Substitutions in a nanobody designed against a Rubrivirga nucleotidyltransferase domain-containing protein

The starting design is a 126-residue nanobody that meets its target, a nucleotidyltransferase domain-containing protein from Rubrivirga, mainly through its second and third binding loops, CDR2 and CDR3. All structures and binding outcomes described here are computed predictions rather than measurements.

The target sequence is: MSTHADPAEDPLVRPLVAQIVAEFDPLRVVLFGSRAAGTARPDSDVDLLVVMPDGTPRRRAMVEIGARLPRPGVGIDLLVTTPAVLAQHGDNPGLVYREILRTGRTLYDAKAAPLLARAVL

The starting binder sequence is: DVQLVESGGGLVQAGGSLRVSCAASGRTSSISAMGWFRQAPGKEREFVAAIDWDFGVTYYADSVKGRFTISRDSAKNTVYLQMNSLKPEDTAVYYCAAQRVSGGNNIDSQEAYNYWGQGTQVTVSS

Folding the sequences together gives this model.
């Protein structure tokens, strides 16, 4: 597969991650789908999983984050989860979040943010 | 700047159990996953099990599912591999590995791991 560009530096992706981090303080942002796999076309969606703290109403957070994101000229697929959801569904073979965490590309992690300044900001 | 030290390897009879441990030290805040790989003589190193450090999601190679359990103790920065129902084909050097937060997750691929221990020998006698 073509891997000419680092997804973390993609001008379509980087501003989205920066906005999410600045305004919502997530635990982690993970790119998935074709852009994470290196098979994306220029018009492919940007697929993001955002891990928010426990207690976050996932559906509401998805709407609120989506409303604040800049419009990059392609579609944005946004999923929101929490550590409790991940722990509860760790044994469910159909759980999409488990596969996203296995194969996706972590673009931001609050625990290691000072060590990843280039990858996020 | 992350050091990984394995312990707990040894000789065990087929059908037996063994628990190996891996303690991480140094700049452990950069770790996003830890896992175990193994290499038998004359074979390529292969994935065994991994755990997402923050959320505890676990992954296993098909050959060990149902027999091995990976777990973590966050307070001790330690990952464990409990190996039950051991078979002679489980004989290998077992390596602890850690993935830092980066651009690639592929938790079951050795290329995604940045830090490696020296390995501990597990020998299963028939």
């Amino acid at each position: 597969m073509s891997t000419h560009a680092d997804p973390a530096e993609d001008p379509l992706v980087r501003p989205l991650v920066a906005q999410i981090v600045a305004e919502f303080d997530p635990l982690r942002v993970v790119l998935f789908g074709s852009r994470a796999a290196g098979t994306a076309r220029p018009d492919s969606d940007v697929d993001l999983l955002v891990v928010m703290p426990d207690g976050t109403p996932r559906r509401r957070a998805m709407v609120e984050i989506g409303a604040r994101l800049p419009r990059p000229g392609v579609g944005i697929d946004l999923l929101v989860t929490t550590p409790a959801v991940l722990a509860q569904h760790g044994d469910n073979p159909g759980l999409v979040y488990r596969e996203i965490l296995r194969t996706g590309r972590t673009l931001y992690d609050a625990k290691a943010a000072p060590l990843l300044a280039r990858a996020v900001l | 700047d992350v050091q990984l030290v394995e312990s707990g390897g040894g000789l065990v009879q087929a059908g037996g159990s063994l628990r190996v441990s891996c303690a991480a030290s140094g700049r452990t805040s950069s770790i996003s996953a830890m896992g175990w790989f193994r290499q038998a003589p004359g074979k390529e190193r292969e994935f065994v099990a991994a755990i997402d450090w923050d959320f505890g999601v676990t992954y296993y190679a098909d050959s060990v599912k149902g027999r091995f359990t990976i777990s973590r103790d966050s307070a001790k920065n330690t990952v464990y591999l409990q190996m039950n129902s051991l078979k002679p084909e489980d004989t290998a050097v077992y390596y602890c590995a850690a993935q830092r937060v980066s651009g690639g997750n592929n938790i079951d691929s050795q290329e995604a791991y940045n830090y490696w221990g020296q390995g501990t020998q597990v020998t299963v006698s028939s």

Residues are numbered sequentially along each chain, not by an antibody scheme. In the binder's CDR2, Asp52 and Asp54 form salt bridges with Arg28 on a target strand, and Asp54 also pairs with target Lys111. Binder Phe55 rests against target Arg28, Val51, Pro83 and Leu86, while binder residues 57 to 59 lie along the target helix carrying Arg98 and Arg102. CDR3 makes backbone hydrogen bonds to target Arg102 and Gly104, and its Asp108 forms a salt bridge with that same arginine. CDR1 adds a hydrogen bond from the Ile31 backbone to target Lys111.

The first design combines the binder substitutions Phe55Leu and Gly103Glu, and its predicted strength of binding shrinks relative to the start. Before the change, binder Phe55 covers the target patch around Val51, and binder Gly103 only grazes target Arg105 and Thr106. Afterward, the binder cannot be placed reliably. Leucine may cover the patch less fully, or glutamate may be hard to accommodate, but the two effects cannot be separated. Neither substitution is kept.

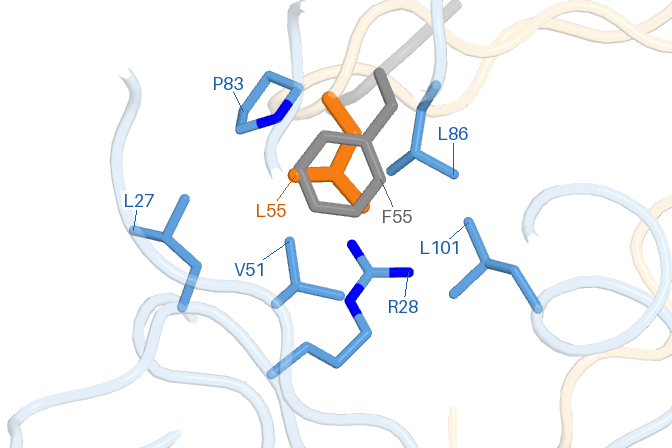
Binder Phe55Leu, with the old side chain in gray, the new one in orange, and target residues including Arg28, Val51, Pro83 and Leu86 in blue. The close-ups each come from a single predicted structure, whose polar contacts are dashed; the description keeps to bonds found in a majority of the models.

With Tyr59Trp and Asn105Pro together, the model says the interface is stronger than at the start. Binder Tyr59 lies against target Arg98 and Arg102 and hydrogen bonds to the Arg98 backbone, whereas tryptophan settles against target Leu101 and Arg102. In CDR3, proline exchanges the backbone hydrogen bond between binder Asn105 and target Gly104 for close contact with target Thr103 and Gly104. The broad indole ring may suit the helix's nonpolar surface, and proline may steady the loop, though neither can be credited alone. Both are carried forward.

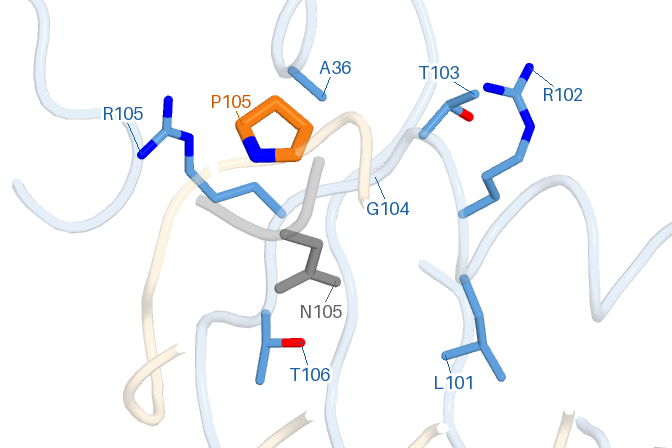
Binder Asn105Pro beside target Ala36 and the stretch from Leu101 to Thr106.

Next to the best design so far, the Pro105Arg variant is predicted to bind the target worse. Where proline touches target Thr103 and Gly104, the new arginine lies against the target's own Arg105, bringing positive charges together. Binder Asn106 also loses its backbone hydrogen bond with target Arg102. Repulsion and a disturbed loop are both plausible costs, and proline stays.

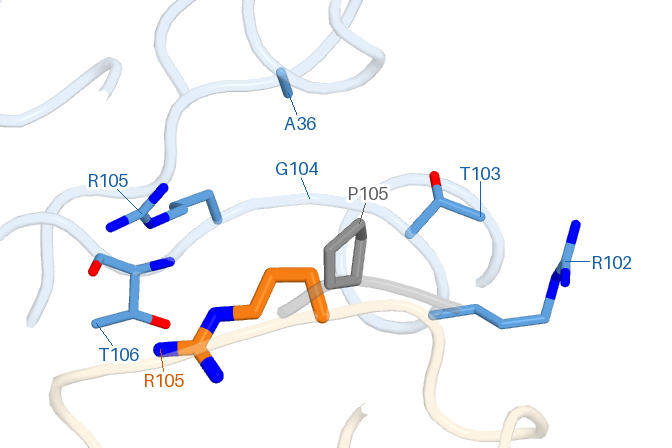
Binder Pro105Arg with target Arg102, Thr103, Gly104 and Arg105.

It seems from the prediction that the Arg27Val variant binds about as strongly as the best design so far. Neither side chain at this CDR1 position makes a lasting contact with the target, which probably explains why so different a chemistry is tolerated. Elsewhere, binder Trp59 gains a hydrogen bond to the target Arg98 backbone, and binder Pro105 slips off target Thr103. The substitution is not kept.

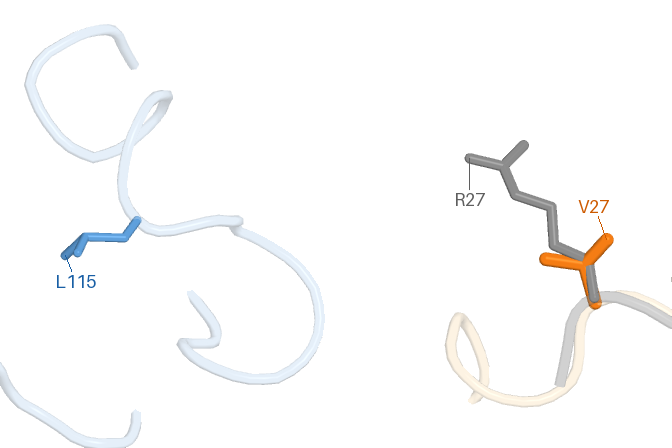
Binder Arg27Val shown with target Leu115.

Here is what Asp54Ile and Val57Phe together do to this binder: they lower predicted affinity sharply. Isoleucine touches target Arg28, Asp109 and Lys111 but cannot make the aspartate's salt bridges. Phenylalanine keeps the valine's contacts with target Leu86 and Arg98 and adds Ala87 and Leu101. Although binder Asn106 gains a backbone hydrogen bond with target Thr103, binder Ile31, Phe55 and Pro105 lose contacts with target Lys111, Leu86 and Thr103, respectively. A nonpolar group among charges may be costly, or the new ring may crowd Phe55. Both substitutions are dropped.

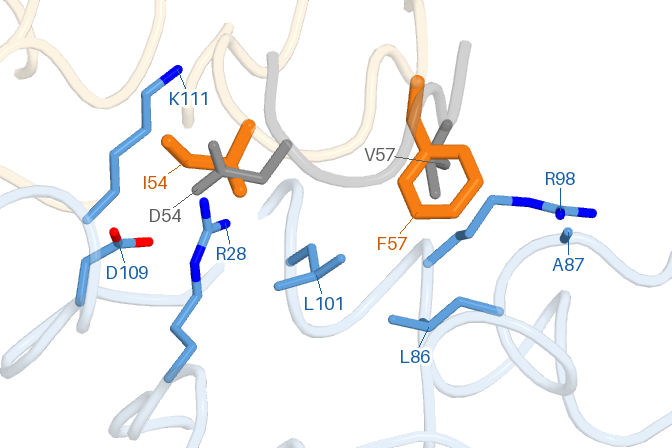
Binder Val57Phe and Asp54Ile among target Arg28, Leu86, Arg98, Asp109 and Lys111.

For the Asp54Ser variant, the predicted strength of binding grows. Binder Asp54 has mixed surroundings, attracted to target Arg28 and Lys111 but close to the negative charge of target Asp109. Serine only brushes these residues, and binder Pro105 also loosens from target Thr103. Giving up salt bridges may pay here because a small, neutral side chain avoids the repulsion and the cost of stripping water from a charge. Ser54 joins Trp59 and Pro105 in the best design so far.

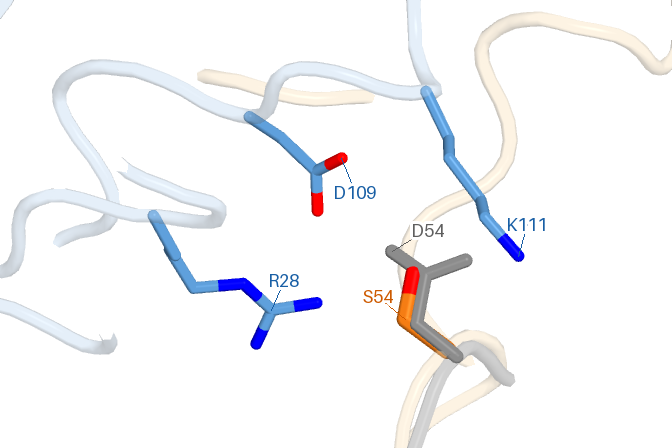
Binder Asp54Ser with target Arg28, Asp109 and Lys111.

The model says Pro105Ile greatly weakens the interface. Binder Pro105 now sits lightly beside target Ala36 and residues 103 to 105, while isoleucine presses against target Arg105. As with arginine at this position, the backbone hydrogen bond between binder Asn106 and target Arg102 disappears. Since isoleucine is uncharged, repulsion cannot explain both results. More likely, the proline ring holds the loop in a useful shape, and it is retained.

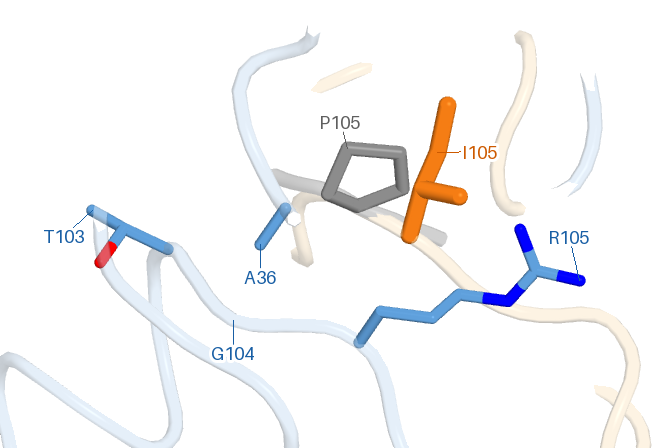
Binder Pro105Ile with target Ala36, Thr103, Gly104 and Arg105.

Next to the best design so far, the variant with Phe55Ile and Pro105Phe is predicted to bind far worse. Binder Phe55 spans target Leu27, Arg28, Val51, Pro83 and Leu86, of which isoleucine reaches only Val51 and Pro83. The phenylalanine replacing proline leans on target Ala36 and Arg105. Binder Ser54 gains a hydrogen bond to target Arg28, but binder Arg72 approaches the likewise positive target Lys111. Poorer coverage of the patch and loss of proline's constraint could each contribute. Neither substitution is kept.

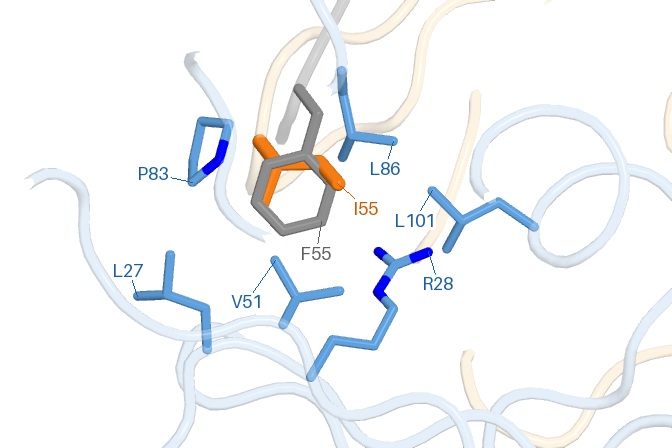
Binder Phe55Ile with target Leu27, Arg28, Val51, Pro83 and Leu86.

The Asp52Ser variant seems, in the model, to bind far less strongly than the best design so far. Serine cannot reproduce the salt bridge from binder Asp52 to target Arg28, and no dependable binding arrangement emerges. The same exchange helps at position 54, so these two CDR2 aspartates appear to do different jobs, with Asp52 serving as an anchor free of a nearby like charge on the target. Asp52 stays.

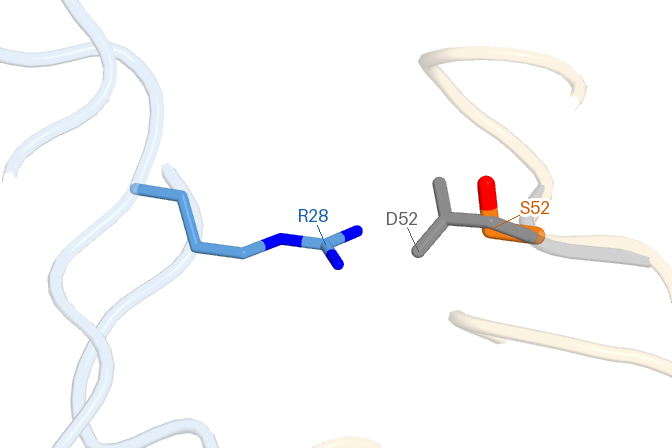
Binder Asp52Ser, laid onto the earlier design's pose, with target Arg28.

Applied together, Ser54Asn and Ser102Gly keep predicted affinity about unchanged. Both binder serines make only glancing contact beforehand. Asparagine hydrogen bonds to target Asp109 and rests against target Lys111. In CDR3, the glycine backbone forms hydrogen bonds with Arg105 and Thr106 on a target strand, while binder Val101 leaves target Asp109. A level result could mean two neutral substitutions or two that cancel. The pair is not adopted.

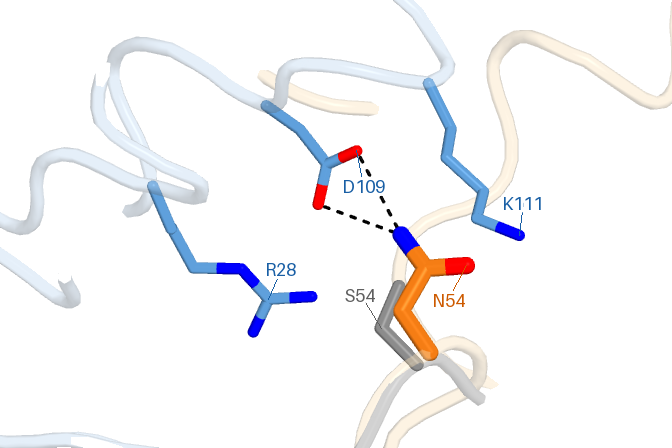
Binder Ser54Asn with target Arg28, Asp109 and Lys111.

For the variant with Phe55Asn and Trp59Val, the predicted strength of binding shrinks drastically. The binder loses one aromatic ring from the patch around target Val51 and another from target Leu101 and Arg102, and the model cannot settle on a placement. Small, polar asparagine and short valine are probably poor replacements for these broad surfaces, although their shares of the loss are unknown. Both rings stay.

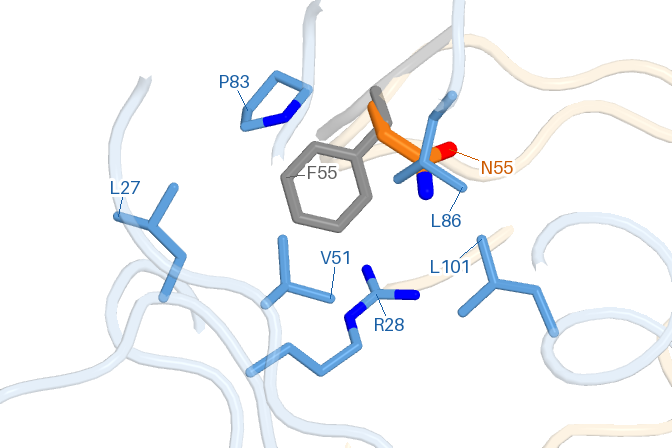
Binder Phe55Asn, laid onto the earlier design's pose, with target Leu27, Arg28, Val51, Pro83 and Leu86.

The model says Ser102Gly alone strengthens the interface. Where binder Ser102 merely skims the target strand, glycine again bonds through its backbone to target Arg105 and to the backbone of target Thr106. Binder Gly104 adds a backbone hydrogen bond to target Arg105, and binder Val101 again leaves target Asp109. With no side chain, glycine probably lets the loop bend closer to the strand. The result also suggests that Asn54 offsets this benefit in the earlier pair. Gly102 is carried forward.

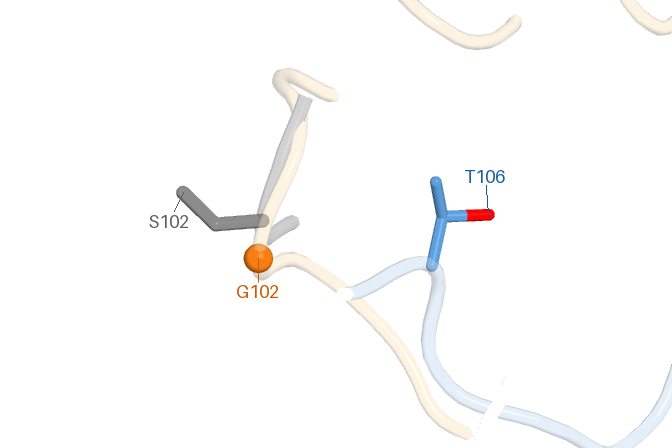
Binder Ser102Gly with target Thr106.

Next to the best design so far, the Asp52Asn variant is expected to bind far worse. The salt bridge with target Arg28 vanishes, leaving asparagine in faint contact with target Arg28 and Leu101. Binder Pro105 loses contact with target Ala36, and new contacts from binder Thr58 and Val101 do not compensate. Asparagine has nearly the shape of aspartate, so this result and the serine one both point to the negative charge as what matters. Asp52 is retained.

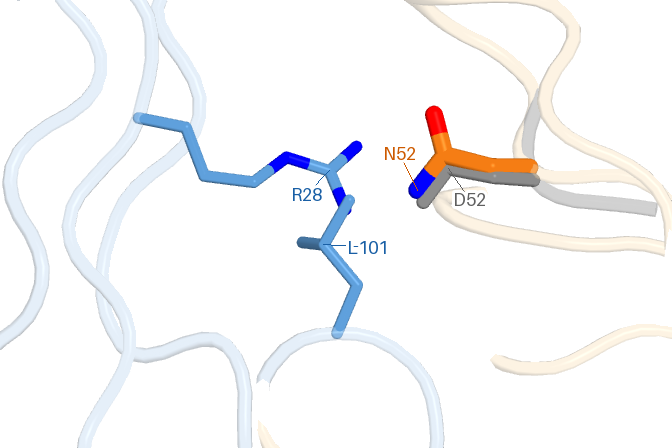
Binder Asp52Asn with target Arg28 and Leu101.

It seems from the prediction that the variant with Phe55Asp and Gly104Ala binds far less strongly than the best design so far. The binder adopts a different pose, with Asp55 away from the patch around target Val51 and just grazing target Arg58. The backbone at binder position 104 bonds to target Arg59 instead of Arg105. A charge is probably unwelcome on that largely nonpolar patch, though alanine may also restrict CDR3. Both substitutions are discarded.

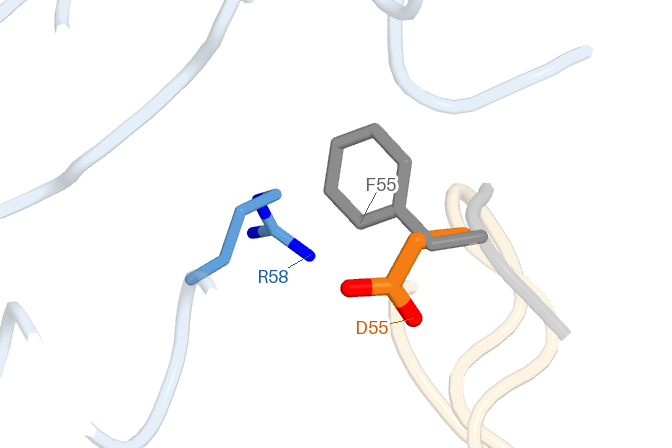
Binder Phe55Asp with target Arg58, the old binder laid onto the new pose.

Here is what Ser30Tyr and Asn106Thr do to this binder: they lower computed affinity. In CDR1, tyrosine replaces a slight contact with target Ala112 by a firmer one with target Leu115, and in CDR3, Val101 picks up target Leu116. Threonine, however, only skims target residues 102 to 104 and lacks the asparagine's backbone hydrogen bond with target Arg102. Its branching close to the backbone may distort the loop, but tyrosine's part is not isolated. Neither is kept.

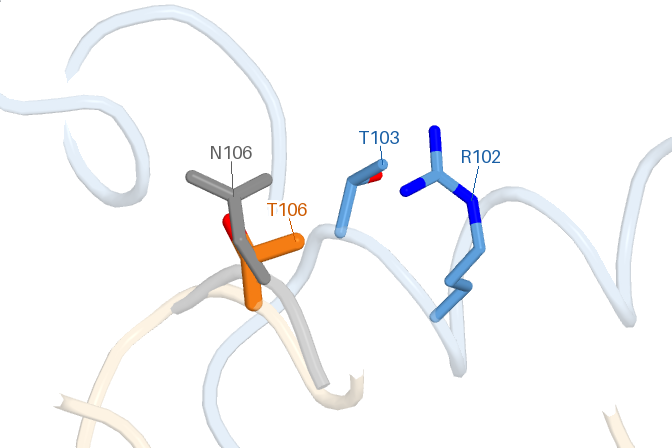
Binder Asn106Thr with target Arg102 and Thr103.

For the Ser29Ala variant, the modelled strength of binding persists at about the same level. Binder Ser29, in CDR1, scarcely meets target Lys111 and Ala112, whereas alanine makes a backbone hydrogen bond to Lys111 and touches target Leu115. The contacts do not explain why these additions bring no gain. Ser29 stays.

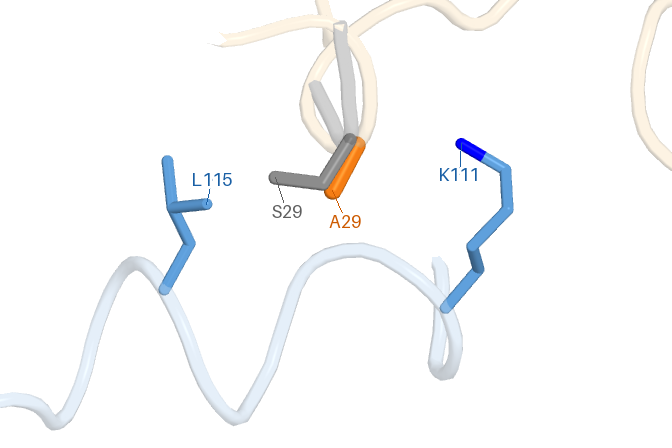
Binder Ser29Ala with target Lys111 and Leu115.

The model says Ser54Glu weakens the interface. In the best design so far, binder Ser54 hydrogen bonds to target Asp109. Glutamate gives up that bond and lies against target Lys111, while binder Val101 regains contact with target Asp109. As with aspartate, an acidic side chain appears to suit this site less well than a small hydroxyl group. Serine is retained.

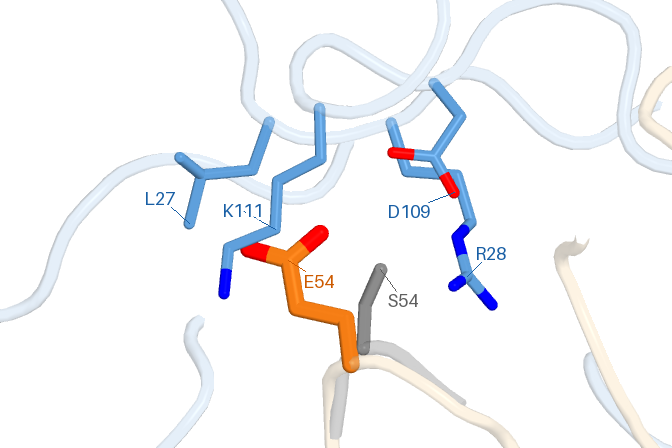
Binder Ser54Glu with target Leu27, Arg28, Asp109 and Lys111.

The best design overall carries Asp54Ser, Tyr59Trp, Ser102Gly and Asn105Pro. It is predicted to bind far better than the starting design, and its interface is modelled with confidence.

Its sequence is: DVQLVESGGGLVQAGGSLRVSCAASGRTSSISAMGWFRQAPGKEREFVAAIDWSFGVTWYADSVKGRFTISRDSAKNTVYLQMNSLKPEDTAVYYCAAQRVGGGPNIDSQEAYNYWGQGTQVTVSS

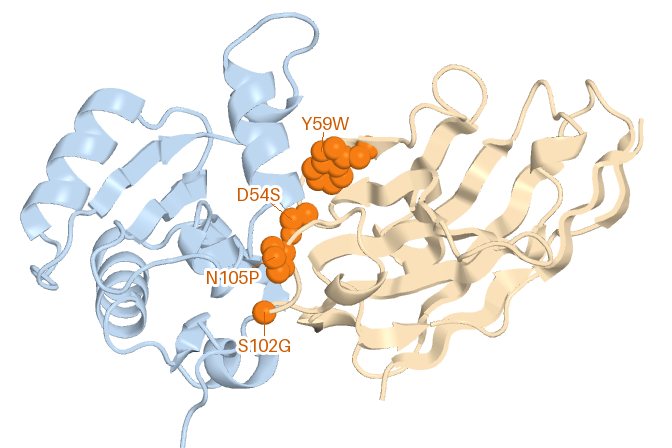
The whole final complex, with the target in pale blue, the binder in pale orange, and the side chains that differ from the start as orange spheres.

Against this target, the predictions favor a CDR2 with a negative charge at binder position 52, paired with target Arg28, and a small, neutral, polar residue at position 54, near target Asp109. They also favor phenylalanine at binder position 55, covering the patch around target Val51, and tryptophan at 59, against target Leu101 and Arg102, although the evidence for both rings comes from paired substitutions.

In CDR3, the predictions favor residues that let the backbone follow the target from Arg102 to Thr106. These are binder Gly102 and Pro105, with binder Gly104, Asn106 and Ile107 keeping their backbone hydrogen bonds and Asp108 its salt bridge to target Arg102. The changes to avoid are removing the charge at binder position 52, placing an acid at 54, and replacing Pro105 with a bulky side chain, and probably also shrinking Phe55 or making it polar. The substitutions tried in CDR1 bring no predicted gain, even when they add contacts.